# Shaping a nanobody against a FlgD/Vpr Ig-like domain

Our starting design is a nanobody of 125 residues, set against a FlgD/Vpr Ig-like domain-containing protein from a Gemmatimonadota bacterium.

Target: MHANAPNPFNAETIISFDLPDAGEARLAVFNLAGQQVAQLIDRPLDAGHHTYRWNARTDDGRPLATGVYLYRLEALGMIRSGKRLLLR

Starting design: QVQLQESGGGTVQPGGSLKLSCSAAPETSLILDFMGWFRQAPGQEREFVAGIMVDDDATYYADSVKGRFTISRDNAMNAVYLQMNSVKAEDTAVYYCAAIFEDIDSSSEELYVYWGQGTQVTVSS

Residues are numbered sequentially along each chain, not by an antibody scheme. All structures and binding effects here are model predictions, and experiments might show otherwise.

How does the binder sit? In CDR1, D33 forms a salt bridge with target K83, and F34 rests on target V68. In CDR2, M53 touches target K83 and L85, while Y60 covers target F9, L85 and L87. In CDR3, S108 and L111 lie along the target strand at I79, S81 and G82. Binder F38, V113 and W115 surround the target's loop residue L32, and framework F48 meets target T66 and G67.

## F34->G, Y60->R and V113->Y

Do these mutations favour binding?

Result: They are predicted to disfavour it, and the starting design stays. The model cannot place this variant reliably. Three hydrophobic contacts change together, at target V68, L85 and L32, so we cannot blame any one mutation.

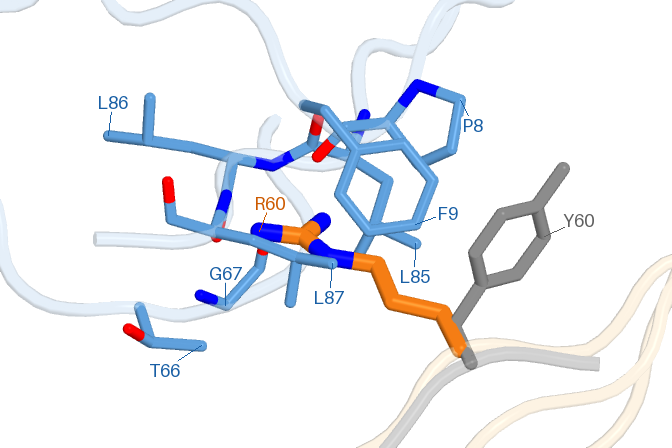
Y60->R laid onto the earlier pose near target F9, L85 and L87, with the old side chain gray, the new one orange and target residues blue. In every panel, a dashed line is a polar contact in that particular model; some don't hold up in repeat predictions, and the text doesn't count them.

## F34->L

Does this variant bind more tightly than the best design so far?

Result: No, predicted binding is weaker. Phenylalanine lies against target V68, whereas leucine yields no dependable pose. Hydrophobicity alone seems insufficient here.

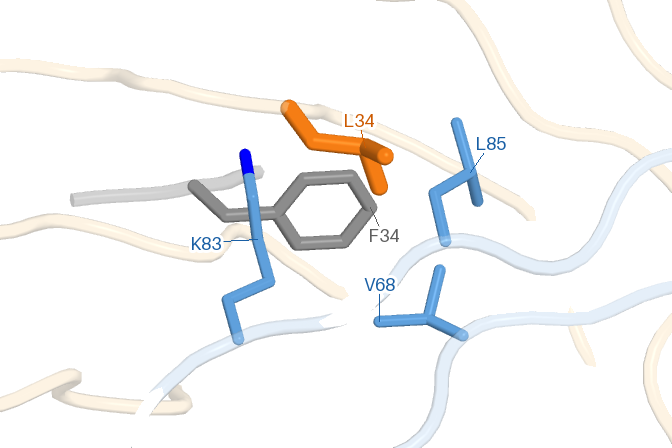
F34->L beside target V68, K83 and L85.

## Y60->H, E110->I and L111->D

Do these give the target a stronger partner?

Result: No, an equivalent one in the model, so we leave them behind. H60 keeps target L85 but loses F9 and L87. I110, like the glutamate, only grazes the target. D111 trades nonpolar contact for hydrogen bonds to target S81, and binder E109 gains a backbone bond there. Gains and losses may cancel.

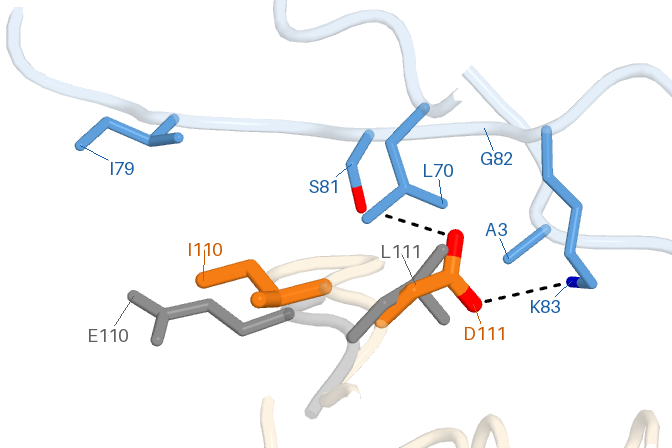
L111->D and E110->I near target I79, S81 and G82.

## M53->Q

After this mutation, how well does the nanobody bind?

Result: It is predicted to bind better, and we keep Q53. Methionine lies on target K83 and L85, while glutamine only brushes K83. However, binder F34 now reaches K83, and binder E109 pairs its backbone with target S81. The benefit may come from how the neighbours settle.

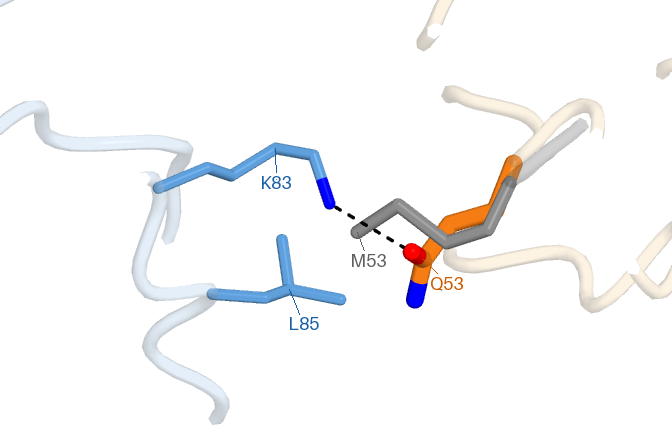
M53->Q beside target K83 and L85.

## F34->L with Q53 in place

Does leucine favour binding in this setting?

Result: It is predicted to disfavour it. F34 now spans target V68 and K83, and replacing it again leaves the pose uncertain. A flat ring probably covers the valine and the lysine's carbon chain better.

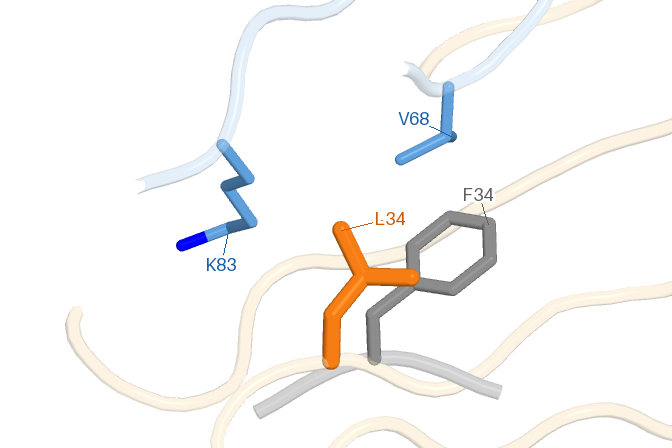
F34->L beside target V68 and K83.

## F34->N, E109->Y and L111->I

Does this design bind more tightly?

Result: No, computed binding is far weaker, with no reliable placement. The ring at 34 goes, and both E109, on target R80 and S81, and L111, on target S81 to K83, change too. Their separate costs are unknown.

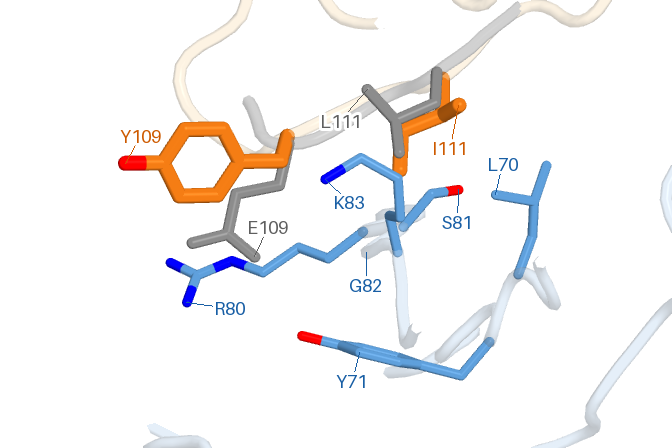
E109->Y and L111->I laid onto the earlier pose near target R80, S81 and G82.

## D33->A, E109->K and V113->I

Would the target find this a stronger partner?

Result: No, a much weaker one by prediction, and the pose is unresolved. Alanine cannot keep the salt bridge to target K83, lysine brings positive charge where E109 meets target R80, and isoleucine enlarges the side chain at target L32. Charge is a plausible cause, though nothing isolates it.

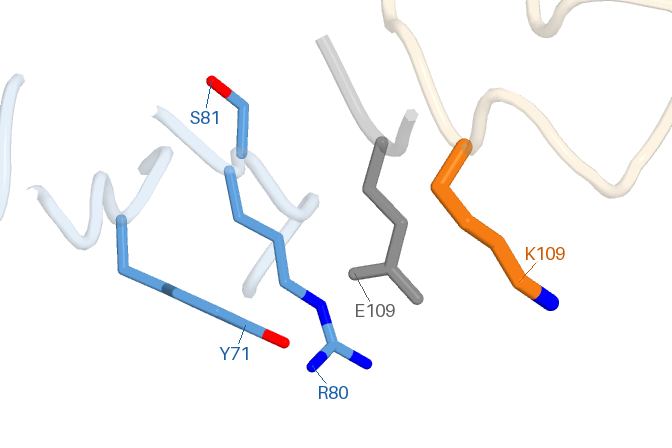
E109->K near target R80 and S81.

## I31->R, Q53->E and S108->R

How well does the binder do after these mutations?

Result: Better, the model predicts, and this becomes the best design so far. Position 31 has no lasting contact either way. E53 meets target P6, and R108 brushes target I79 and R80, where serine brushes only I79. An acid near target K83 may help, but the three share the credit.

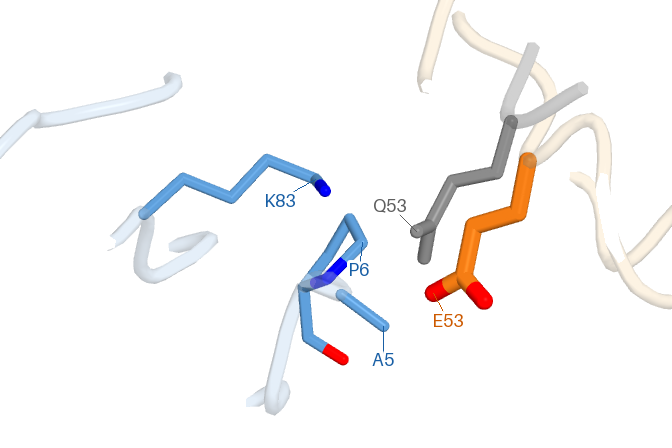
Q53->E near target P6 and K83.

## F34->I

Does isoleucine favour binding?

Result: It is predicted to disfavour it strongly. F34 touches target P6, V68 and K83, while I34 gives no trustworthy pose. Like leucine, it probably cannot reproduce the ring's broad surface.

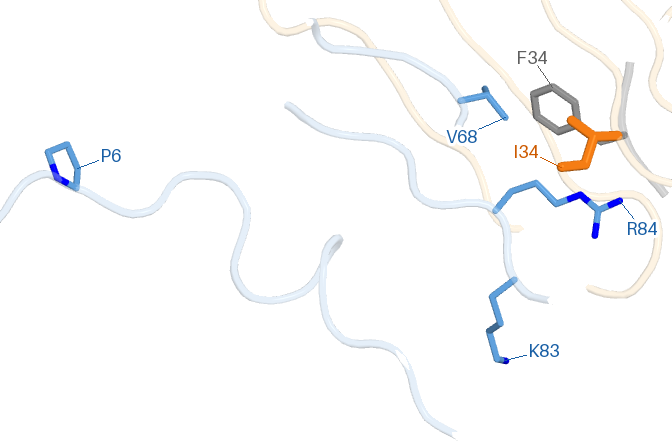
F34->I among target P6, V68 and K83.

## D103->R, D105->S and S107->G

Is binding tighter with these CDR3 mutations?

Result: Yes, it is modelled as tighter, and all three carry forward. Positions 103 and 105 stay clear of the target. Unlike serine, G107 hydrogen-bonds backbone to backbone with target I79, and binder E109 gains such a bond too. Binder R108 settles on I79, though near the like-charged target R72, and binder I100 leaves target L32. Glycine's flexibility may help the loop join the strand, but it is not tested alone.

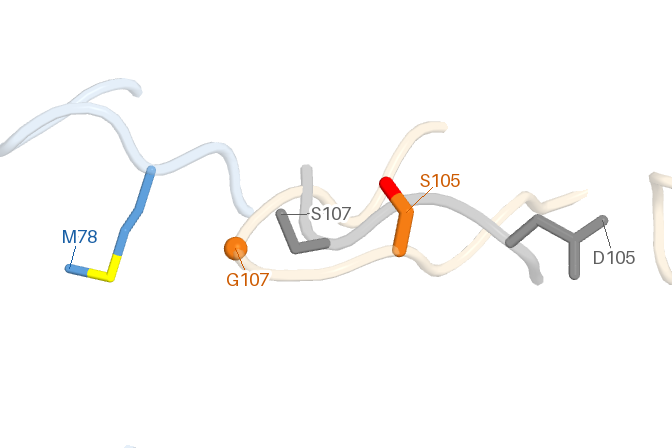
S107->G and D105->S near target M78, with the old binder laid onto the new pose.

## Y60->M, R108->V and L111->Y

Do these make a stronger partner for the target?

Result: No, a far weaker one is expected. The pose shifts: position 60 leaves target P8, L85 and L87 for G67, L86 and R88. V108 loses target I79, and Y111 loses target L70 and S81. Binder D33 and E53 switch their salt bridges from target K83 to R84, and F34 loses K83. The new contacts apparently do not make up for the old.

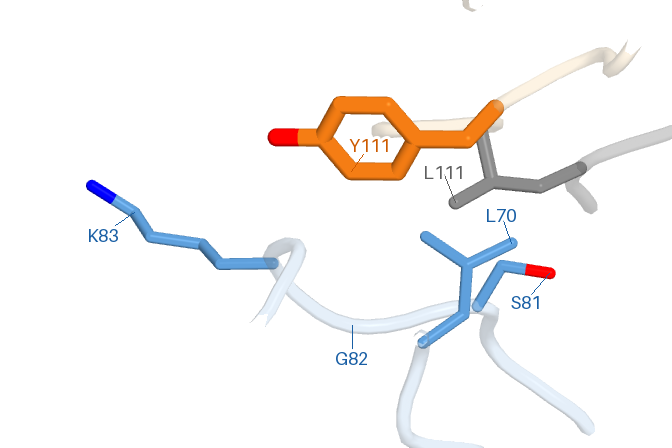
L111->Y near target L70, S81, G82 and K83.

## G107->N, E109->L and E110->L

How well does this variant bind?

Result: Much less well, by prediction. Positions 107 and 109 lose their backbone bonds to target I79, though 109 keeps one to S81. The leucines also forfeit two salt bridges, E109 to target R80 and E110 to target R72, and binder W115 loses its hydrogen bond to target L32. This stretch seems to need its polar pairings.

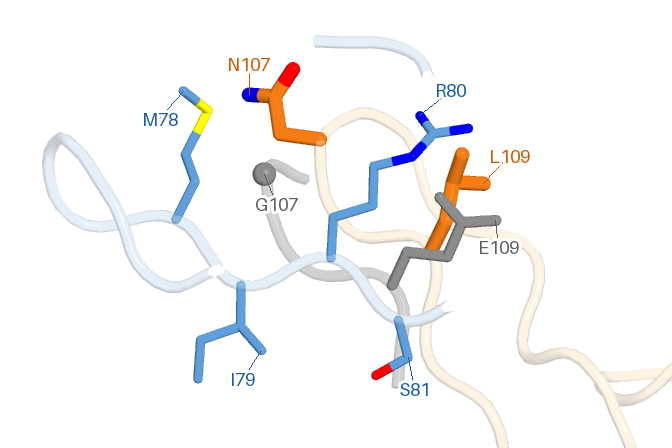
E109->L and G107->N along target M78 to S81.

## Y60->A

Does alanine here favour binding?

Result: It is predicted to disfavour it. Tyrosine covers target P8, L85 and L87, while alanine holds no lasting contact, presumably being too short. Binder E53 also loses its salt bridge to target K83, and E109 its packing on target R80.

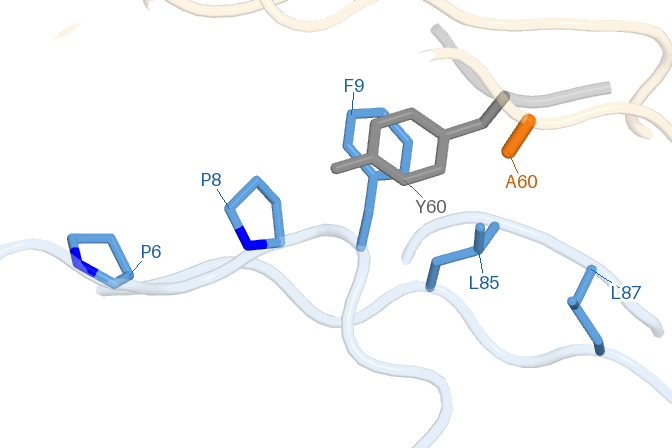
Y60->A near target P8, L85 and L87.

## Y60->I

Does the isoleucine variant bind more tightly than the best design so far?

Result: No, modelled binding is weaker. I60 keeps target L87 but exchanges P8 and L85 for T66, and the pose moves. Binder I100 regains target L32, yet G107, E109 and L111 each lose a contact. The tyrosine may help align the whole binder.

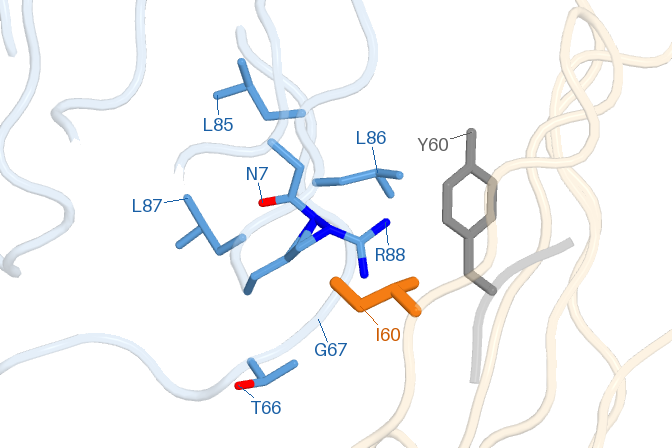
Y60->I near target T66, L85 and L87.

## D55->S

Does this give the target a stronger partner?

Result: No, the prediction is an equivalent one, and D55 stays. Neither side chain holds a contact with the target, which fits the lack of effect.

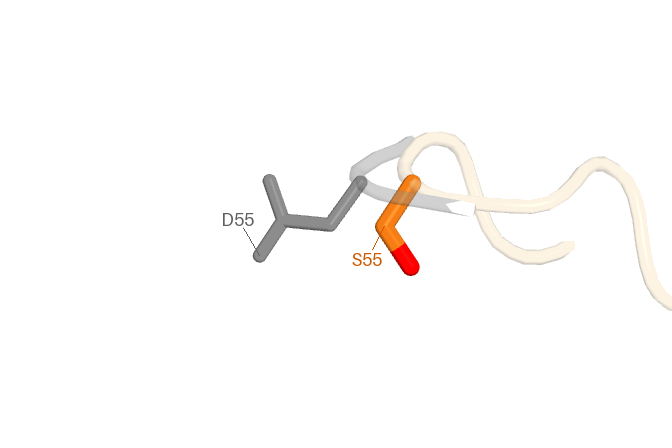
D55->S, with no target residue close enough to draw.

## F34->Y

With an added hydroxyl, how well does the nanobody bind?

Result: Far less well, according to the model. Y34 keeps target V68 but loses K83, and binder R108 comes off target I79. So aromaticity is not enough either; the site may lack room or a partner for the hydroxyl.

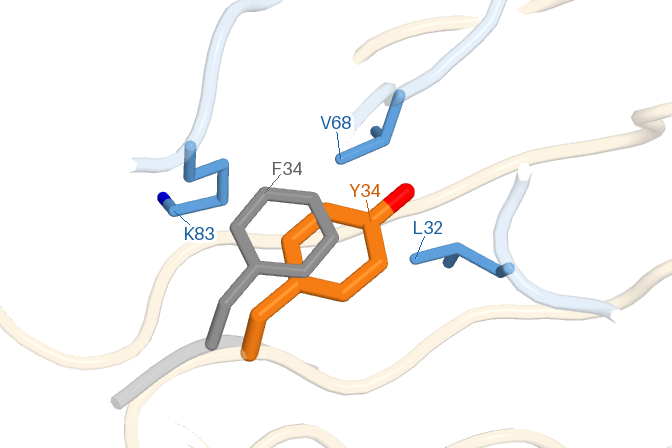
F34->Y near target L32, V68 and K83.

## A58->T

Does threonine favour binding?

Result: It is predicted to favour it, and we keep T58. Neither residue touches the target consistently, so the contacts do not explain the gain.

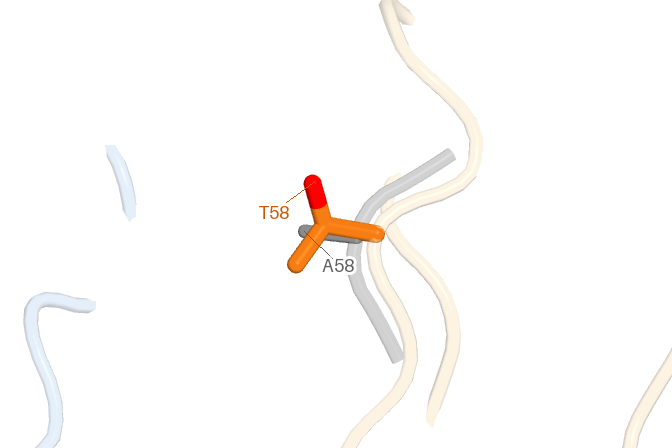
A58->T, with no target residue close enough to draw.

## Y60->L

Does the leucine variant bind more tightly?

Result: No, predicted binding is far weaker. Position 60 moves from target P8 and L85 to T66 and G67, and binder F48 loses target L85 and L87. Binder L111 gains target K83, and R108 moves away from target R72, but this evidently does not compensate. As with alanine and isoleucine, losing the ring goes with losing L85.

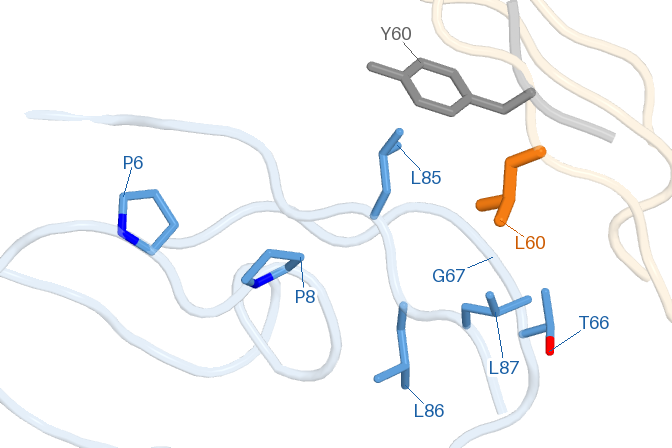
Y60->L near target P8, T66, G67 and L85.

## What does this target want?

The best design overall carries I31->R, M53->E, A58->T, D103->R, D105->S, S107->G and S108->R. It has a confidently modelled interface and is predicted to bind far better than the start.

Final design: QVQLQESGGGTVQPGGSLKLSCSAAPETSLRLDFMGWFRQAPGQEREFVAGIEVDDDTTYYADSVKGRFTISRDNAMNAVYLQMNSVKAEDTAVYYCAAIFERISSGREELYVYWGQGTQVTVSS

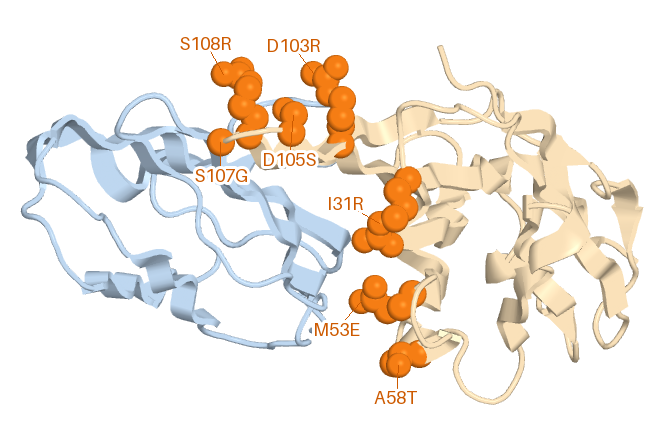
The whole final complex, target pale blue and binder pale orange, with side chains that differ from the start as orange spheres.

The predictions favour phenylalanine at binder position 34, against target V68 and K83, and tyrosine at 60, against target P8 and L85. They favour a CDR3 whose backbone pairs with target I79 and S81 through G107 and E109, with L111 on target L70 and G82. The best design also offers acids to the target's basic residues, D33 and E53 to K83 and E109 beside R80, although the evidence for these and for CDR3 comes from grouped mutations. Binder F38, V113 and W115 still enclose target L32, and F48 covers target T66 to V68, L85 and L87; none of these is tested alone.

What should we avoid? The predictions argue against aliphatic replacements for either ring, a hydroxyl at position 34, and combinations that strip the acids facing target K83, R80 and R72.